Interviewer: The target is a YbaB/EbfC DNA-binding family protein from Propionibacteriaceae: MRSGSDRQSEAEFDELAEILSRCYEATSRDGTVTVRVDAEGRLLNAEVCNPEDAYDLSSSATESVQRSLDVARDETARAMADLPGLNPQLRALLMGGL

The starting nanobody, numbered sequentially along its chain, is: QVKLEESGGGLVQAGRSLRLSCAASEHLSNITLMGWFRQAPGKERESVAVILIRSGNTSYADSVKGRFTISRDNAKKTLYLQMNSLKPEDTAVYYCAASSRSSGPKVSWGQGTQVTVSS

In silico complex, binder last:
């Protein structure tokens, strides 16, 4: 962060809101369970398709949940790394909330 | 879209306290991010305090750290800003801002409430 003029903190808030609005999903390897989460890891939706194709549907669901959370964490971290102008206090807020 | 209405502004002597309220039209569990901003005459609107609603994590501008506290009351669907040890430099219109899960990245703003700190 550079000194000498005020940062546009409204733009930083907008960027944070955009990152937090993103959703992520993952499907089990057998194709039977898809889970959708938001950037904070909140479960948004779970869908089951062709459950008869699952060797163990419970394991497929667990896989989808874990993978969707991993994707959300990784993508959110990447998005934060791409905001070099983000106010340090707001960056800390994001890192602390993850 | 979430609607926001600020209240609690007014004229106050330096060194005194004031508490601002922001009533939301939605339950706060449906909101990801809220904050207080302020705009002094001739200046750009600036962040004062921000809260991630789910985690409760907060961030403050350096100029208000230790003096201002952001908080919320889920039952009342209300965000607060407790402003202690007020200074003339805190004189501004204070705005509430929020991003709702239902509106995507769009940020909603209140109409603002005037805070005037006299020396």
């Amino acid at each position: 962060m550079r000194s000498g003029s005020d940062r546009q903190s409204e733009a930083e808030f907008d960027e944070l809101a955009e990152i937090l609005s993103r959703c992520y999903e993952a499907t089990s390897r057998d194709g039977t369970v898809t889970v959708r989460v938001d950037a904070e890891g909140r479960l948004l939706n779970a869908e089951v398709c062709n459950p008869e194709d699952a060797y163990d549907l419970s394991s497929s669901a667990t896989e989808s949940v874990q993978r969707s959370l991993d994707v959300a964490r990784d993508e959110t971290a990447r998005a934060m790394a791409d905001l070099p102008g983000l106010n340090p206090q707001l960056r800390a807020l994001l890192m602390g909330g993850l | 879209q979430v609607k926001l209405e600020e209240s609690g502004g007014g004229l106050v002597q330096a060194g005194r306290s004031l508490r601002l309220s922001c009533a939301a039209s939605e339950h706060l569990s449906n909101i990801t991010l809220m904050g207080w901003f302020r705009q002094a005459p001739g200046k750009e609107r600036e962040s004062v305090a921000v809260i991630l609603i789910r985690s409760g994590n907060t961030s403050y501008a350096d100029s208000v750290k230790g003096r201002f506290t952001i908080s919320r009351d889920n039952a009342k669907k209300t965000l607060y800003l407790q402003m202690n040890s007020l200074k003339p430099e805190d004189t501004a219109v204070y705005y509430c801002a929020a991003s709702s899960r239902s509106s995507g990245p769009k940020v909603s703003w209140g109409q603002g409430t005037q805070v005037t700190v006299s020396s």

Designer: All structures and binding effects here are computed predictions, not measurements.

Interviewer: The first design makes L52A and T58N in the binder's CDR2. L52 rests against target L93, which T58 only grazes. Would you expect these replacements to help engagement?

Designer: No, they should hinder it, so the start remains the incumbent, our best so far. Both new residues merely brush L93. Shortening the leucine probably gives up useful hydrophobic contact, though N58 may contribute too.

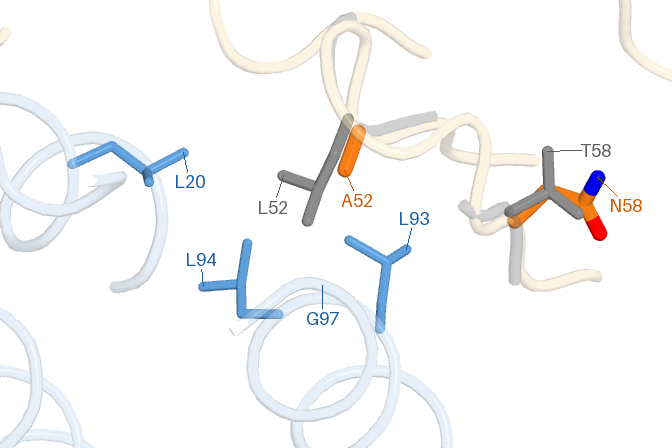
L52A and T58N near target L20, L93, L94 and G97, with old side chains gray, new ones orange and target residues blue. Throughout, dashed lines are the polar contacts of just the one model drawn; the discussion ignores those that don't recur across predictions.

Interviewer: Take G35M in CDR1 with G104N in CDR3. The glycines lightly touch target F13 and S21, respectively. What is your best estimate of the effect on binding?

Designer: It weakens greatly, by this estimate. No reliable bound arrangement emerges, so contacts cannot explain it. Either glycine might occupy a spot too tight for its replacement.

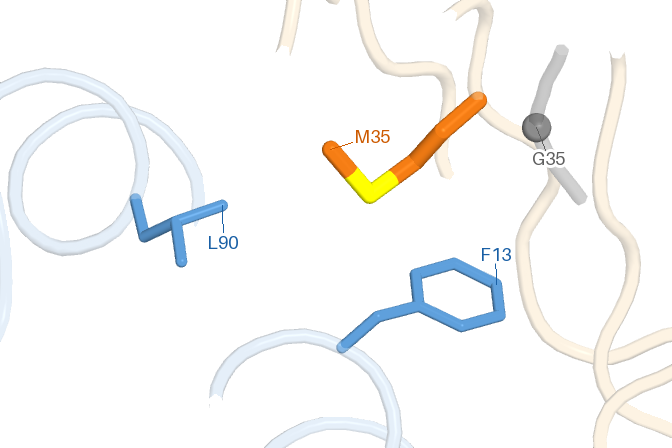
G35M with target F13 and L90.

Interviewer: In CDR2, L52 lies against target L93 and S59 against target Q89. Do L52D and S59R raise, lower or preserve binding?

Designer: They are predicted to lower it sharply. R59 reaches target Q89 and L90, and D52 still meets L93, but its negative charge sits near target E40. Repulsion beside a hydrophobic patch is a plausible cause, although the pair isn't separated.

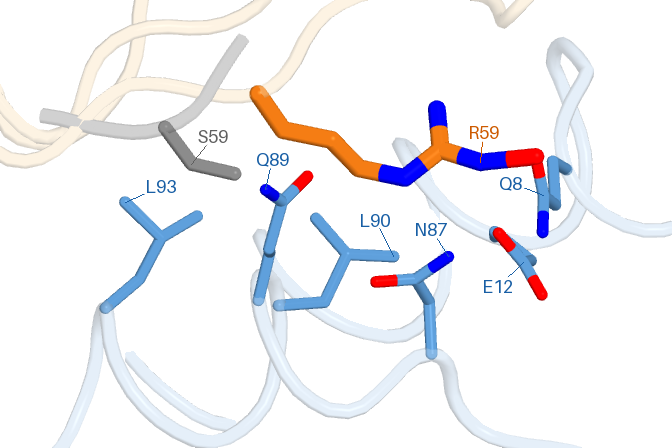
S59R with target Q8, E12, N87, Q89, L90 and L93.

Interviewer: T32, in CDR1, skims target L20 and E40. Describe the change in predicted affinity from T32H.

Designer: Predicted affinity holds about steady, and the incumbent stays. The histidine settles against L20, and binder V107 picks up target D14. Apparently these added contacts bring little net benefit.

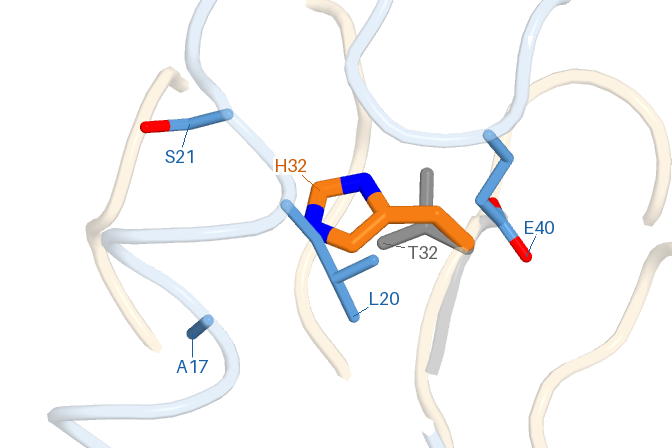
T32H with target A17, L20, S21 and E40.

Interviewer: What do T32V and G104D do to binding? The threonine is at the fringe of target L20 and E40, the glycine at that of S21.

Designer: They impair it in the prediction. V32 leans on L20, but D104 finds no lasting partner. Binder N57 gains target G96, while binder V50 loses target L90. Since position 32 tolerates histidine, I tentatively suspect the aspartate.

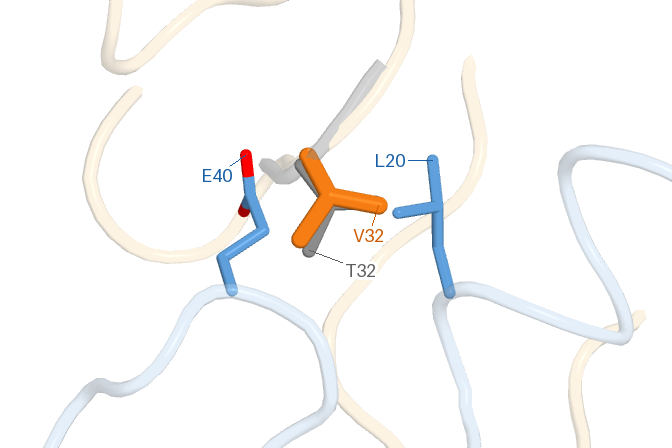
T32V with target L20 and E40.

Interviewer: S99, in CDR3, makes only glancing contact with target A17. Would you tag S99P better, worse or a tie?

Designer: Worse, as modelled. Proline sits against A17, but binder R101 loses its salt bridges to target D38 and E40, and binder S47 its backbone hydrogen bond to target S9. The rigid ring may bend CDR3 away from a useful shape.

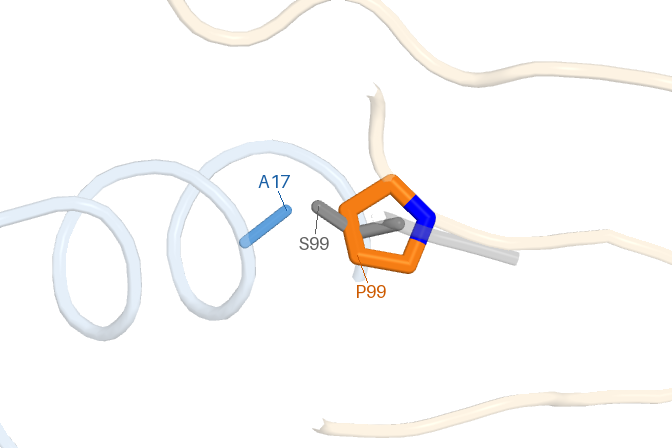
S99P with target A17.

Interviewer: Also in CDR3, R101 forms salt bridges with target D38 and E40 and lies against the like-charged R42, while V107 contacts target F13. Should R101Y with V107F help engagement?

Designer: No, it should hinder it severely. Y101 hydrogen-bonds to both acids but cannot pair charges with them. F107 still meets F13, yet binder L33 loses target F13 and A17. Lost charge, crowding around F13, or both could be responsible.

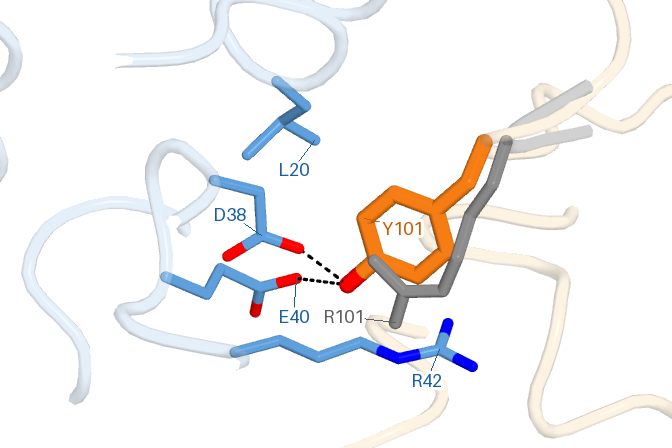
R101Y with target L20, D38, E40 and R42.

Interviewer: And your estimate for V107A alone, changing that valine against target F13?

Designer: Binding weakens, by this estimate. Alanine keeps contact with F13 and adds a backbone hydrogen bond to target D14, but binder F37 shifts from target E10 to S9, and binder P105 loses target S21. Valine's branched side chain probably seats the nanobody better on this helix.

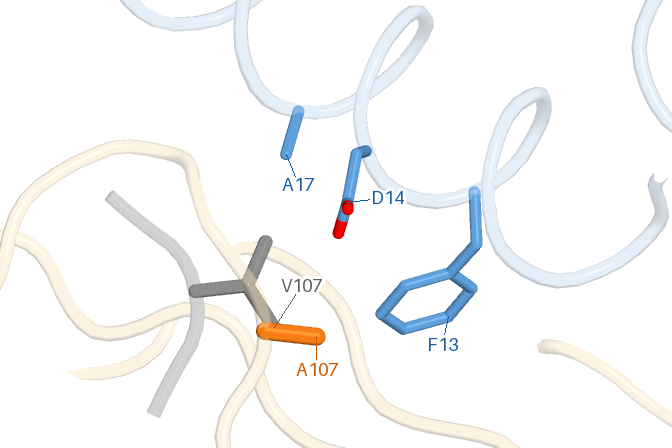
V107A with target F13, D14 and A17.

Interviewer: Consider G35A with L52Y. The glycine hardly reaches target F13, and the leucine rests on target L93. Is binding raised, lowered or preserved?

Designer: Raised, according to the prediction, and this design becomes the incumbent. A35 puts a methyl group against F13. Y52 spans target L20, E40, L93, L94 and G97, and hydrogen-bonds to E40. Nearby, binder R54 gains a hydrogen bond to the target backbone at G97, as does binder N57 at L93 and M95. Tyrosine seems suited to a hydrophobic patch with an acidic edge, but this design cannot divide the credit.

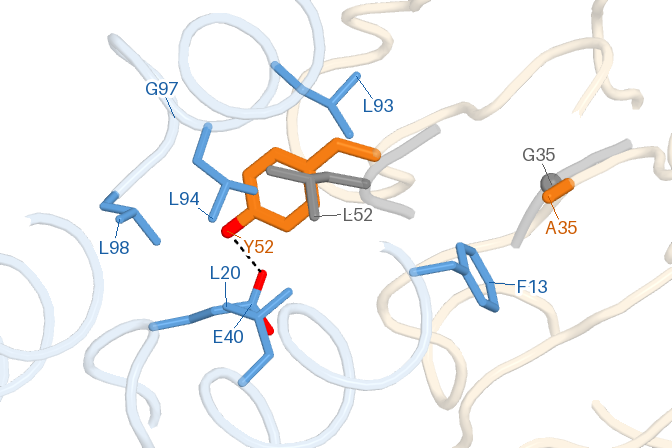
L52Y and G35A with target F13, L20, E40, L93, L94, G97 and L98.

Interviewer: On that incumbent, S99 still just grazes target A17. How does predicted affinity change with S99R?

Designer: Predicted affinity rises, so R99 is carried forward with A35 and Y52. The arginine lies along target A17 and S21 and hydrogen-bonds to the backbone of L20, although binder R101 loses its salt bridge to target D38. A long, flexible side chain apparently reaches the helix without proline's constraint on the loop.

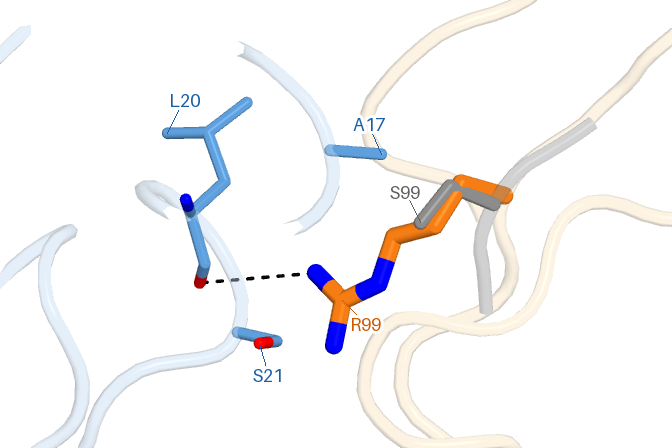
S99R with target A17, L20 and S21.

Interviewer: Y52 covers target L20, E40, L93, L94 and G97, with a hydrogen bond to E40. Explain what Y52L does.

Designer: It greatly impairs predicted binding. Leucine reaches only L93, and binder R54 loses its hold on E40. With A35 and R99 still present, this isolates the tyrosine's value: it seems both to cover the patch and to position its neighbor.

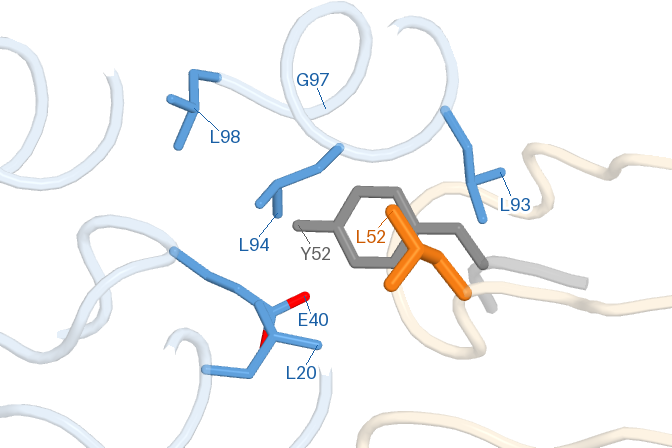
Y52L with target L20, E40, L93, L94, G97 and L98.

Interviewer: R54, in CDR2, rests on target E40, forms a salt bridge with it, and hydrogen-bonds to the backbone at E40 and G97. P105, in CDR3, sits on target E18 and S21. Better, worse or a tie for R54S with P105R?

Designer: Far worse, as computed. S54 retains only a faint touch on G97, and R105 meets E18 without a salt bridge and leaves S21. Losing the arginine's polar network and the proline's fit could both matter.

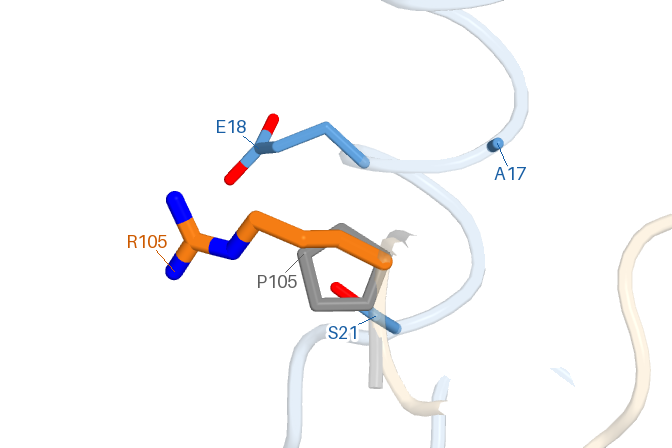
P105R with target A17, E18 and S21.

Interviewer: Would you expect Y52D with S59T to help? The tyrosine spans the patch between target L20, E40 and L93, while S59 now hydrogen-bonds to target Q8 and Q89.

Designer: No, they should strongly hinder engagement. D52 rests on L93 alone and again brings negative charge near E40. T59 touches target Q89 and L90 without the serine's hydrogen bonds, and binder Y60 loses its backbone bond to Q89. Removing the tyrosine could suffice, so threonine's share is unclear.

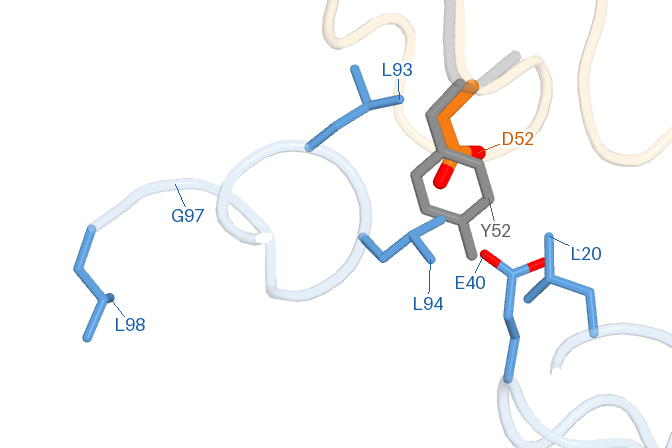
Y52D with target L20, E40, L93, L94, G97 and L98.

Interviewer: L33, in CDR1, nestles against target F13, L16, A17 and L20. N57, in CDR2, lies on target L93 and hydrogen-bonds to the backbone there and at M95. What is your estimate for L33I with N57I?

Designer: Binding weakens substantially, by this estimate. I33 misses A17, and I57 keeps L93 but has no side-chain group for hydrogen bonding. Binder V50 also comes away from target F13, L90 and L93. Either replacement might unsettle the hydrophobic center.

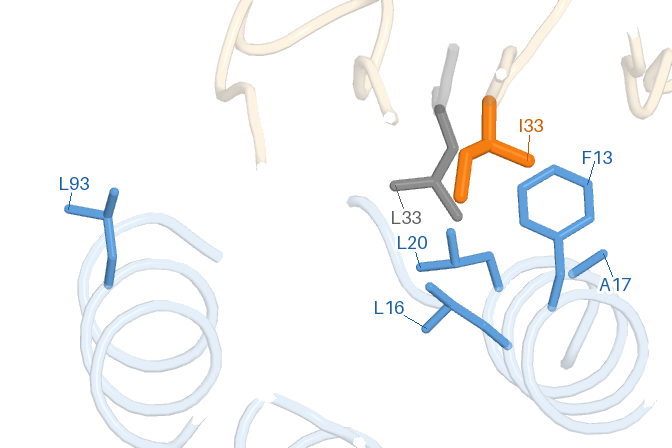
L33I with target F13, L16, A17, L20 and L93.

Interviewer: Does R54G alone raise, lower or preserve binding? That arginine has the salt bridge to target E40 and the bonds to the backbone at E40 and G97.

Designer: It is predicted to lower it. Glycine makes no persistent contact, and binder Y52 trades target L20 for L98. The arginine probably anchors this edge. The drop is smaller than for R54S with P105R, which hints that changing P105 has its own cost, though serine and glycine need not behave alike.

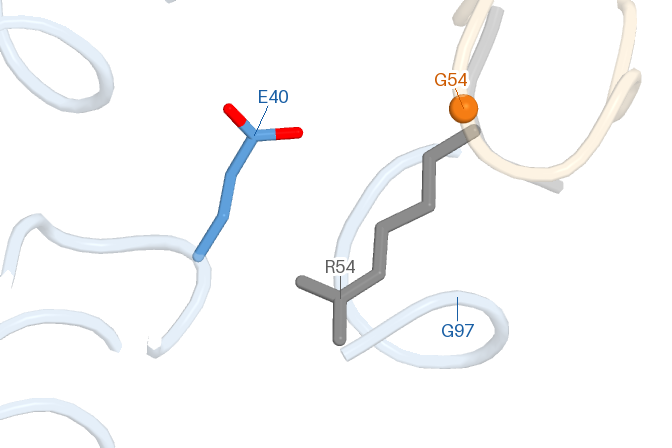
R54G with target E40 and G97.

Interviewer: N57 hydrogen-bonds to the target backbone at L93 and M95, and S59 to target Q8 and Q89. What happens to predicted affinity with N57I and S59Y?

Designer: Predicted affinity falls steeply. I57 merely rests on L93 and Y59 on target N87, with those hydrogen bonds gone. Binder V50 loses target L90 and L93, and binder Y52 its bond to target E40. Both designs containing I57 loosen V50, which casts suspicion on isoleucine without isolating it.

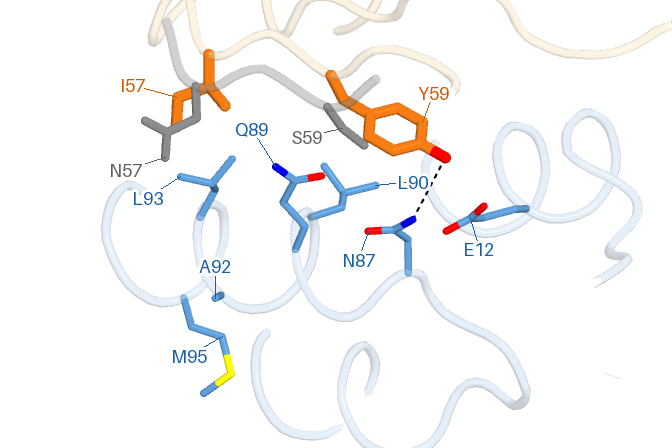
S59Y and N57I with target E12, N87, Q89, L90, A92, L93 and M95.

Interviewer: G104, in CDR3, only brushes target S21. What does G104Q do to binding?

Designer: It severely impairs it in the prediction. Glutamine finds no stable partner, binder P105 loses target E18 and S21, and binder R54 loses its salt bridge to target E40. Glycine probably permits a loop shape that seats P105, which would also fit the designs carrying asparagine or aspartate here.

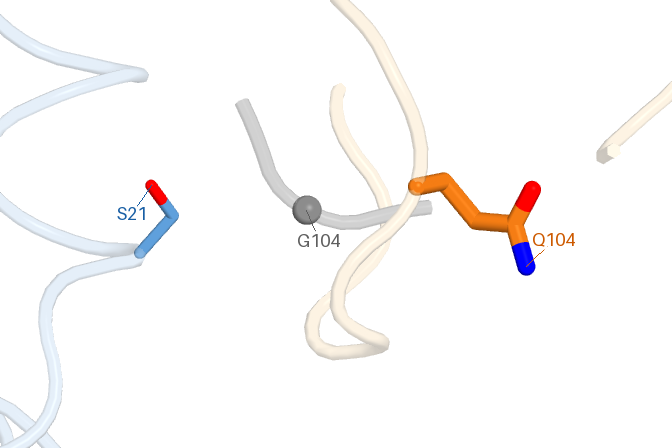
G104Q with target S21.

Interviewer: Which design comes out best overall?

Designer: The one carrying G35A, L52Y and S99R. It is predicted to bind better than the start, with moderate confidence in the modelled interface. Its sequence is: QVKLEESGGGLVQAGRSLRLSCAASEHLSNITLMAWFRQAPGKERESVAVIYIRSGNTSYADSVKGRFTISRDNAKKTLYLQMNSLKPEDTAVYYCAARSRSSGPKVSWGQGTQVTVSS

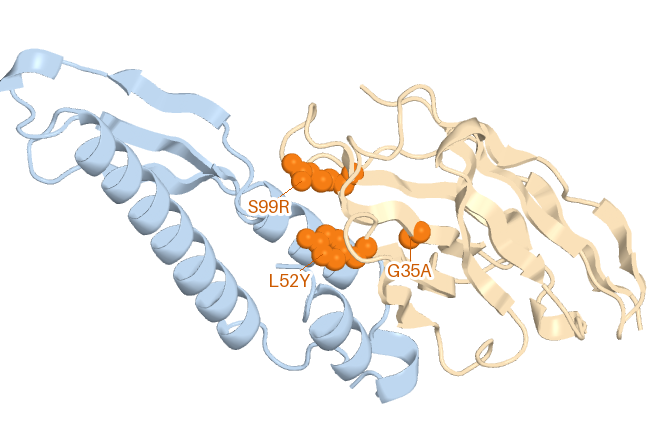
The whole final complex, with the target pale blue, the binder pale orange and the side chains that differ from the start as orange spheres.

Interviewer: What does this target want from a binder?

Designer: The predictions favor a close hydrophobic fit around target F13, L20 and L93, supplied by binder L33, A35, F37, V50 and V107. The clearest preference is tyrosine at binder 52, covering the target's leucines while hydrogen-bonding to E40.

Around that center, they favor arginines: binder R54 and R101 at target E40, R99 along the helix from A17 to S21, and the unvaried framework R45 at E10. Small polar residues at binder 57 and 59 appear useful for bonding to the target backbone near L93 and to its glutamines, though neither is changed alone. In CDR3, glycine at 104 is favored, probably with proline at 105.

They argue against leucine, alanine or aspartate at binder 52, proline at 99, alanine at 107 and removing the arginine at 54, and less certainly against a large side chain at 35. An added contact is not enough if the neighboring residues lose theirs.